How does a small helical protein grip a surface made largely of polar side chains and loop backbone? Water already serves such groups well, so a binder must offer well-placed charges and hydrogen bonds in exchange, while covering what nonpolar surface it can find. That is the problem posed by this site on a DUF302 domain-containing protein from Pasteurellaceae.

The target sequence is: MTFRKTLGLLAAMLPALSQAELADNGLLTVTSRYDAPETVQRIEQAVTDKGMTVFGIIDHQKAAQENELTMPAATVILFGNPKAGTPIMLASPTMALDLPLKALIWEDQQGTVFVSLNKAAFLGQRHGVAQDIVRKLAGAETLIPNAVK

The starting design is an 80-residue minibinder: SSPRDEYLATIVRIILARVRRAFRLFLEALAEGDREMAAYWFEQIIKYLEELYEYRRILRKFPHLRRRYFYYLRLYRRYV

Co-folded model of the target and the binder:
Amino acid sequence: MTFRKTLGLLAAMLPALSQAELADNGLLTVTSRYDAPETVQRIEQAVTDKGMTVFGIIDHQKAAQENELTMPAATVILFGNPKAGTPIMLASPTMALDLPLKALIWEDQQGTVFVSLNKAAFLGQRHGVAQDIVRKLAGAETLIPNAVK
Amino acid sequence: SSPRDEYLATIVRIILARVRRAFRLFLEALAEGDREMAAYWFEQIIKYLEELYEYRRILRKFPHLRRRYFYYLRLYRRYV
Repeated sequence: MTFRKTLGLLAAMLPALSQAELADNGLLTVTSRYDAPETVQRIEQAVTDKGMTVFGIIDHQKAAQENELTMPAATVILFGNPKAGTPIMLASPTMALDLPLKALIWEDQQGTVFVSLNKAAFLGQRHGVAQDIVRKLAGAETLIPNAVK
Repeated sequence: SSPRDEYLATIVRIILARVRRAFRLFLEALAEGDREMAAYWFEQIIKYLEELYEYRRILRKFPHLRRRYFYYLRLYRRYV
């Protein structure tokens, strides 16, 4: 009885654990109602209206085209607020690899436009920062989707 | 076709995918009575079809791309 009970319990645990670990890539992804240029503009406006700074924009499609390569739209917006980010980086210096926050506007092969960003909870787990501390970054997870829906 | 022509054909494929999506969203907005979104996507359809016309040399060289362009041009005409 012990071997078959142990095997059945182990089998029941493996699928659940495997699904949780494989499914979580730390990204929140939403579909945009707009084309990629309008989506970028709406996100820029939303973050600046909230008093955040846009630190940079990386246009991967433009860079590809300048080198005679092609790709669908892919644009990264770097944004944040040092008042929120500095205490978090003091709690864990490696957080500076993932701050400022980034929104990726990207287009699939069907022309559908998505926006992806790192979840604050994932960043806290990655860098060993308490969840109540990284929650100060989580406002983007409401702000960004609302700007493009 | 040349390497340059294949590069430009890939750009045309990207624009055609945008037209397909723009038509889907335009028709959905019409069905929902969302006049603002319907007007927005109809404007994008016009813009993308104009962009495709600028690639008419490539459309002539790639018949499958040209057929897709004419399909959407005919569909556009049904709504003007």

All structures and binding effects described here come from computation, not from measurement. Each mutant is compared with the parent sequence, meaning the best design so far, and changes are always made in the binder.

Q: In the binder's first helix, Arg18 forms a salt bridge with target Glu107. In the second, Tyr40 rests against target Tyr34 and Glu38 and hydrogen-bonds to Asp35. What do Arg18Lys and Tyr40Phe do together?

A: The mutant is a far poorer predicted binder, with no reliable placement on the target. Lysine keeps the charge and phenylalanine the ring, so the shape of arginine's guanidinium group, the tyrosine hydroxyl, or both may matter.

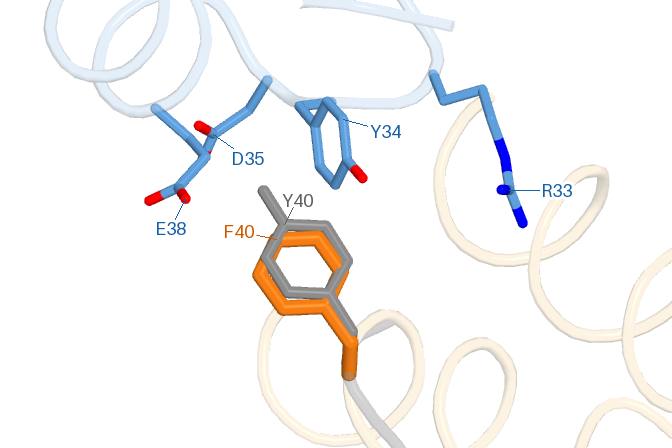
Tyr40Phe is overlaid on the parent's pose, with the old side chain gray, the new one orange, and target Arg33, Tyr34, Asp35 and Glu38 blue. Each close-up shows one of several predicted models, with close polar atoms joined by dashes; only those that persist from model to model count as bonds in the text.

Q: Binder Tyr7 lies along the target loop of Glu68, Leu69 and Thr70, while binder Ala17 touches target Gln110. How do Tyr7Lys and Ala17Ser fare?

A: They are computed to be strongly unfavorable, and no convincing complex emerges. Although lysine could in principle pair with target Glu68, it probably cannot cover the loop as a ring does. The more polar serine may also contribute.

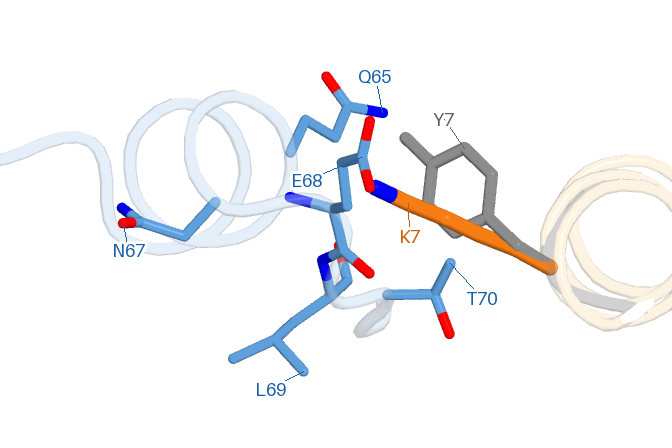
Tyr7Lys is overlaid beside target Gln65, Glu68, Leu69 and Thr70.

Q: What if Ala17His and Arg18Asn replace the neighbors that meet target Gln110 and Glu107, respectively?

A: The result is a much poorer predicted binder whose position is uncertain. Asparagine is neutral and cannot form the salt bridge, and histidine may crowd a space that suits alanine.

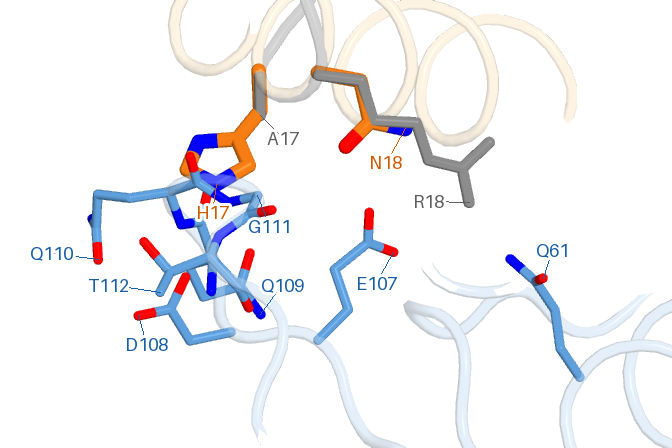
Arg18Asn and Ala17His are overlaid near target Glu107, Gln109 and Gln110.

Q: Binder Arg21 hydrogen-bonds to the backbone of target Ser32 and Tyr34 and lies across Gly111, Thr112 and Val113. What happens when Arg21Val joins Arg18Asn, at the position facing target Glu107?

A: This pair is computed to be highly unfavorable, leaving no dependable binding mode. Valine has neither arginine's reach nor its side-chain hydrogen-bond donors, a plausible cost, though the loss of Arg18 could be enough by itself.

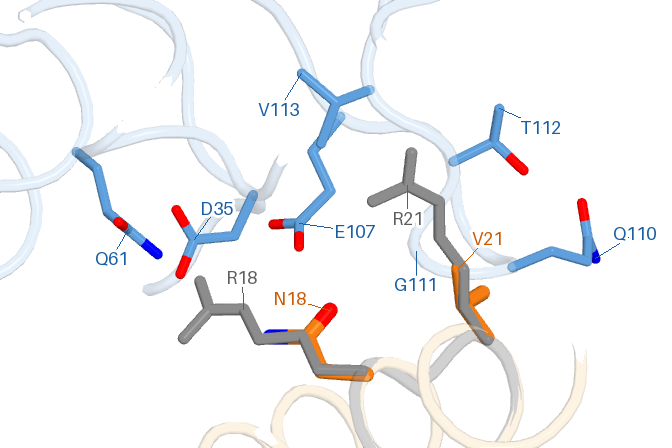
Arg21Val and Arg18Asn are overlaid near target Glu107, Gly111, Thr112 and Val113.

Q: Binder Arg4 pairs with target Glu68, and binder Ile14 sits against target Met71. What is the effect of Arg4Gln with Ile14Val?

A: It is a far poorer predicted binder and cannot be placed with confidence. Glutamine removes a charge and valine trims a carbon from a hydrophobic contact, and either might loosen the first helix from the target.

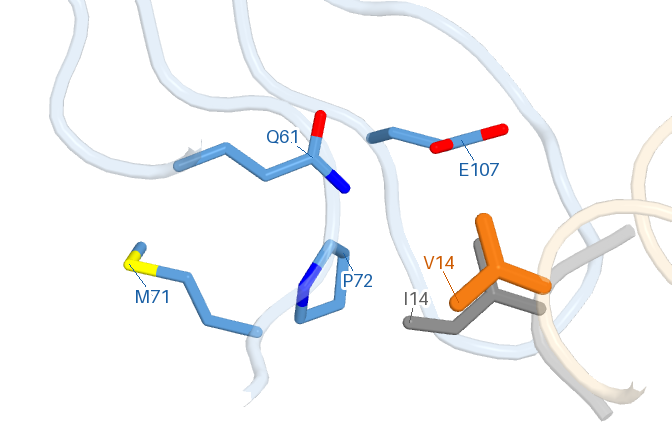
Ile14Val is shown with target Gln61, Met71, Pro72 and Glu107.

Q: Binder Ile11 touches target Thr70, and binder Arg21 reaches the backbone of target Ser32 and Tyr34. What comes of Ile11Gln and Arg21Tyr?

A: The changes are computed to be very unfavorable, and the bound arrangement is unresolved. Tyrosine is large, but its rigid ring is unlikely to reproduce arginine's hydrogen bonds. Glutamine, meanwhile, puts an amide where a hydrocarbon may fit better.

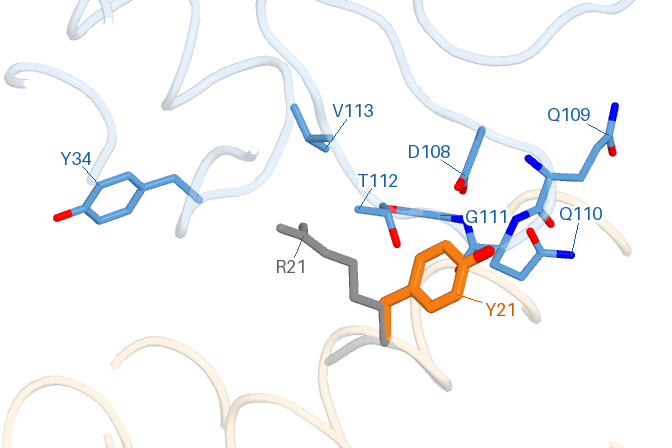
Arg21Tyr is overlaid among target Tyr34, Gly111, Thr112 and Val113.

Q: Arg18Glu and Arg21Glu reverse the charges facing target Glu107 and the backbone of target Ser32 and Tyr34. How does the design respond?

A: It becomes a much poorer predicted binder, without a trustworthy pose. A carboxylate would likely repel target Glu107, and it cannot donate hydrogen bonds to backbone carbonyls.

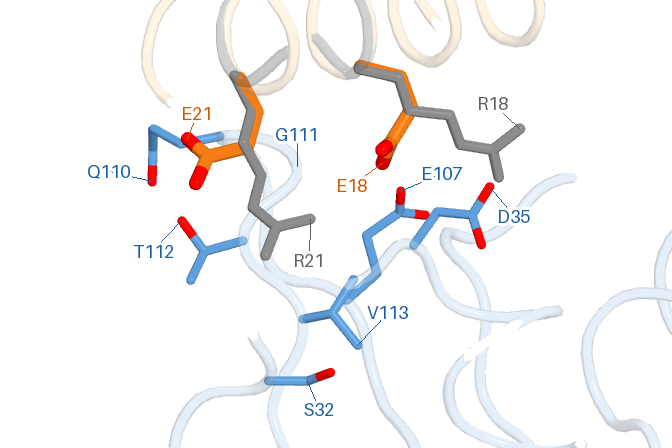
Arg21Glu and Arg18Glu are overlaid near target Ser32, Asp35, Glu107 and Val113.

Q: Binder Tyr7 covers target Glu68, Leu69 and Thr70, and binder Met37 leans on target Arg33 and Tyr34. What about Tyr7Phe with Met37Phe?

A: Predicted binding is about the same, so the parent sequence stays. Each phenylalanine keeps its predecessor's contacts, although the salt bridge from binder Arg4 to target Glu68 disappears. Both positions seem to supply mainly packing surface, which phenylalanine can provide.

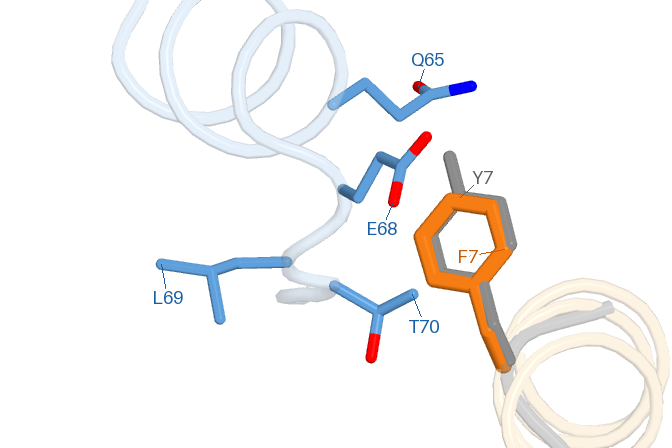
Tyr7Phe is shown against target Gln65, Glu68, Leu69 and Thr70.

Q: Binder Trp41 hydrogen-bonds to the backbone of target Arg33 and presses on Tyr34 and Asp35. What follows from Trp41Tyr together with Ile11Val, at the contact with target Thr70?

A: A far poorer predicted binder results, with no well-defined complex. Both changes keep the general character of the side chain while shrinking it, which suggests that exact size and shape matter at one or both positions.

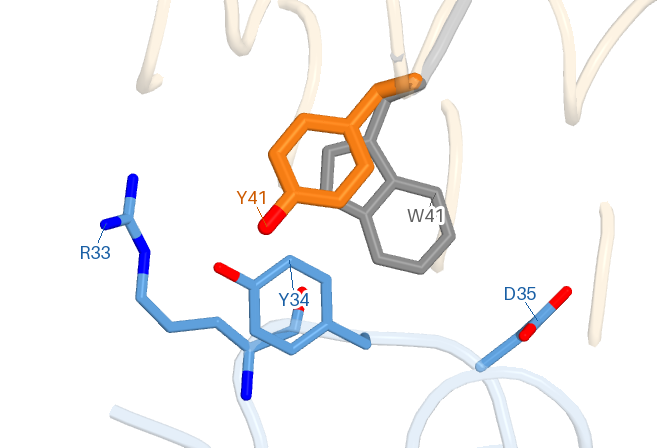
Trp41Tyr is overlaid beside target Arg33, Tyr34 and Asp35.

Q: Suppose Ile14Val alters the contact with target Met71 while Arg18Leu replaces the partner of target Glu107. What then?

A: The combination is computed to be strongly unfavorable, and the binder finds no clear seat. Leucine offers hydrocarbon but no countercharge for the glutamate. Ile14Val again comes with the loss of an arginine, so its own cost is unknown.

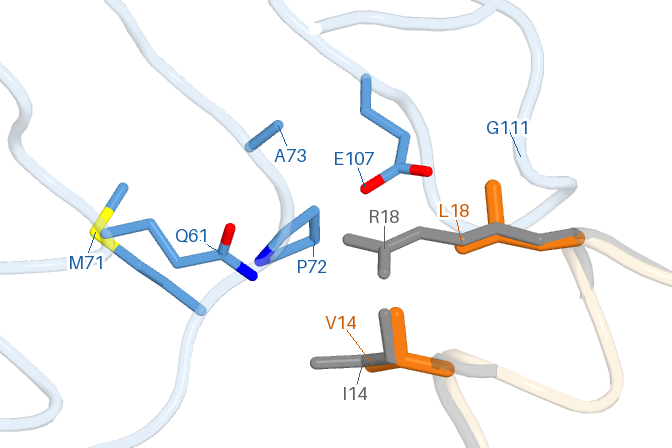
Ile14Val and Arg18Leu are overlaid near target Met71, Pro72, Ala73 and Glu107.

Q: Binder Thr10 rests on target Thr70, whereas binder Tyr53 has no lasting contact with the target. What do Thr10Gly and Tyr53Arg bring?

A: This mutant is a better predicted binder and becomes the parent sequence. Gly10 only grazes target Thr70, and Arg53 has no steady partner on the target, so their contacts do not explain the gain. Removing the threonine side chain might let the helix settle against the loop, or added positive charge might suit the acidic site.

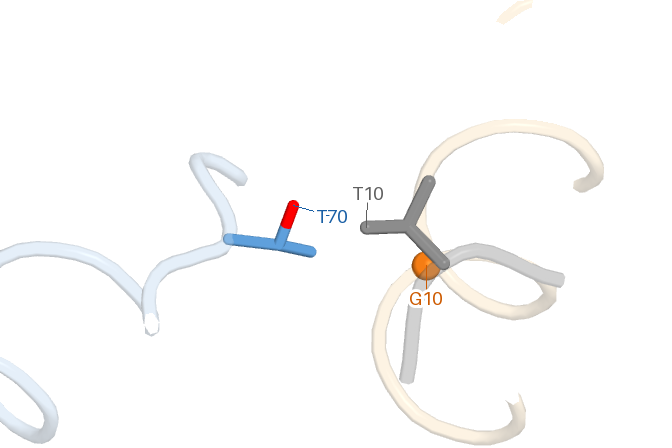
Thr10Gly is shown next to target Thr70.

Q: In this parent sequence, Tyr7 covers target Glu68, Leu69 and Thr70 and also hydrogen-bonds to the backbone of Gln65. Binder Gln44 just brushes target Asp35. How do Tyr7Phe and Gln44Arg fare?

A: They are computed to be favorable, and both are carried into the parent sequence. Phe7 lies against target Gln65 and the same loop, while Arg44 packs against target Asp35 and forms a salt bridge with it. Binder Lys47 gives up its own bridge to that aspartate, and binder Trp41 loses its hydrogen bond to the backbone of target Arg33. Since Tyr7Phe earlier appears in a neutral mutant, Arg44 is a tempting explanation, but neither change is tested alone.

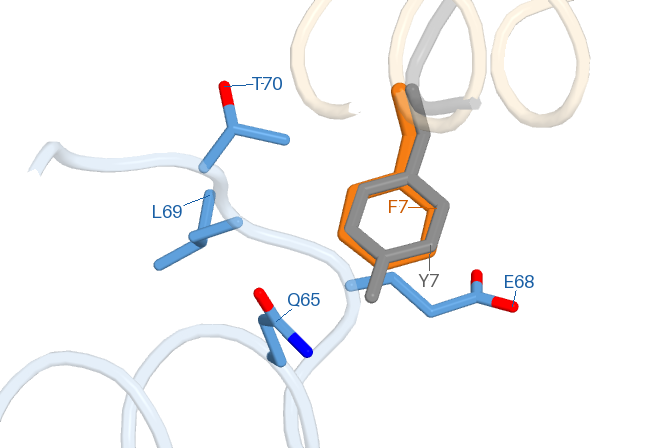
Tyr7Phe appears with target Gln65, Glu68, Leu69 and Thr70.

Q: With binder Phe7 against target Gln65 and the nearby loop, and binder Arg44 paired with target Asp35, what do Phe7Tyr and Arg44Tyr do?

A: They make a far poorer predicted binder. Tyr7 keeps the loop but loses target Gln65, and Tyr44 offers target Asp35 a neutral hydrogen bond in place of the salt bridge. Binder Tyr40 also switches a hydrogen bond from the side chain of target Asp35 to Glu38. Earlier parent sequences accommodate Tyr7, so the lost charge is a plausible cause, though the changes are not separated.

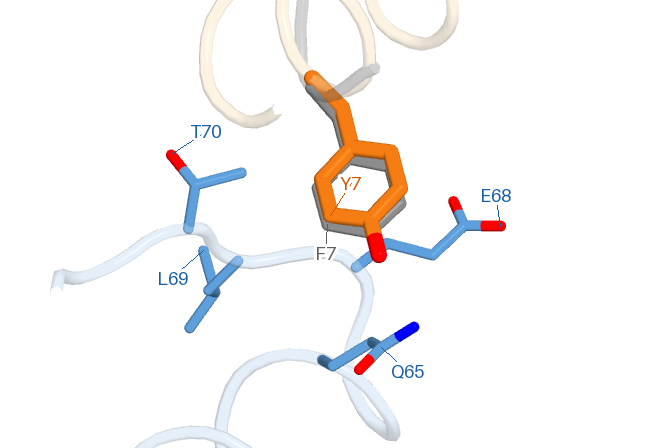
Phe7Tyr is shown beside target Gln65, Glu68, Leu69 and Thr70.

Q: Binder Arg4 bridges to target Glu68, and binder Phe7 contacts target Gln65, Glu68, Leu69 and Thr70. What is the result of Arg4Asn and Phe7Trp?

A: The pair is computed to be unfavorable. Trp7 gains hydrogen bonds with target Thr70 and the backbone of Leu69, but Asn4 hardly reaches target Glu68. The new bonds may not repay the lost salt bridge, or the larger ring may fit less comfortably.

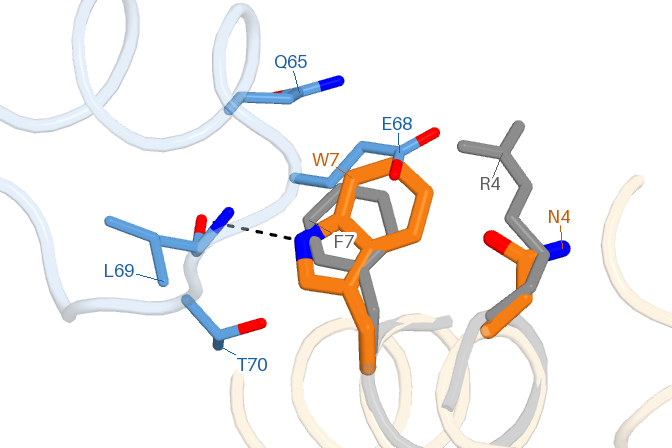
Phe7Trp and Arg4Asn are shown with target Gln65, Glu68, Leu69 and Thr70.

Q: Neither Ala38 nor Tyr55, both in the binder's second helix, touches the target consistently. What happens with Ala38Ser and Tyr55Arg?

A: Predicted binding is essentially unchanged, and the parent sequence is kept. The new residues make no steady target contact either, which suggests that simply adding positive charge is not enough.

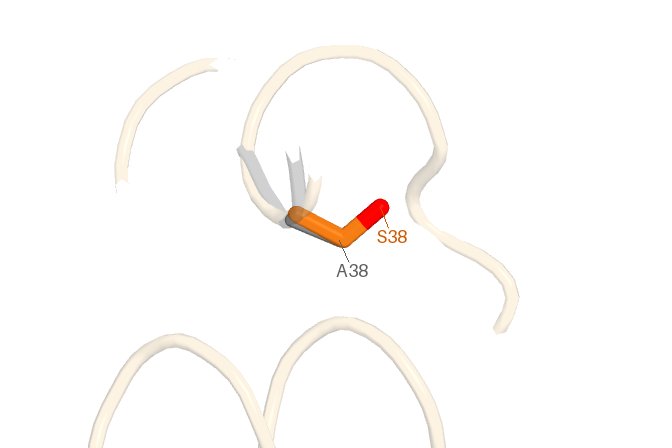
Ala38Ser is shown with no target residue near enough to draw.

Q: Binder Arg4 and Arg18 form salt bridges with target Glu68 and Glu107, respectively. Where do Arg4Tyr and Arg18Val lead?

A: The mutant is a much poorer predicted binder. Its pose shifts, with Tyr4 now against target Ile58 and Val18 lacking any stable target contact. The original charge pairs probably help to hold the first helix in register.

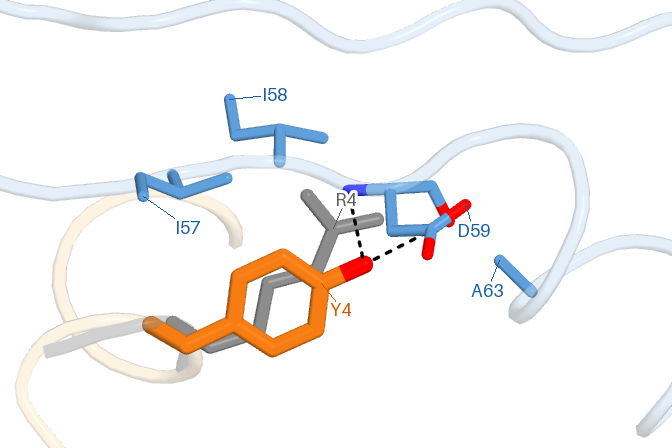
Arg4Tyr is shown near target Ile57, Ile58, Asp59 and Ala63, with the parent overlaid on the mutant's pose.

The best design overall carries Tyr7Phe, Thr10Gly, Gln44Arg and Tyr53Arg. It is a far better predicted binder than the starting design, and its interface is modelled with confidence.

Its sequence is: SSPRDEFLAGIVRIILARVRRAFRLFLEALAEGDREMAAYWFERIIKYLEELREYRRILRKFPHLRRRYFYYLRLYRRYV

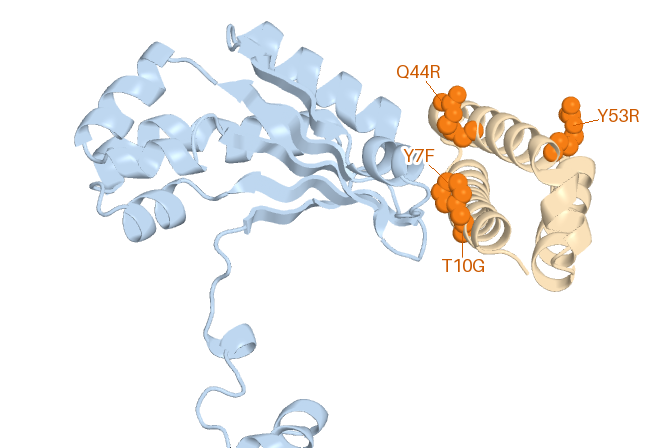
The whole final complex shows the target in pale blue and the binder in pale orange, with side chains that differ from the start as orange spheres.

Along the binder's first helix, the predictions favor arginine at position 18 for target Glu107, and at 21 for the backbone of target Ser32 and Tyr34. They also favor Arg4 opposite target Glu68, although one mutant loses that bridge at little net cost. Packing comes from an aromatic ring at position 7, phenylalanine in the best design, from Ile14 on target Met71, and from the small Ala17 on target Gln110, which also hydrogen-bonds to binder Arg20. Gly10 and Arg53 are favored as a pair, for reasons that remain unclear.

Around the second helix, the predictions favor surrounding target Asp35 with the charge of binder Arg44 and hydrogen bonds from binder Tyr40 and Tyr48. Bulky side chains, methionine or phenylalanine at binder position 37 and tryptophan at 41, cover target Tyr34, while Asp34 in the binder's connecting loop pairs with target Arg33.

The predictions discourage replacing the interface arginines, even with lysine at position 18, as well as giving up the ring at 7, removing the hydroxyl at 40, or shrinking binder Ile11, Ile14 or Trp41. Because every mutant carries two changes, these cautions are firmer for the pairs than for any single residue.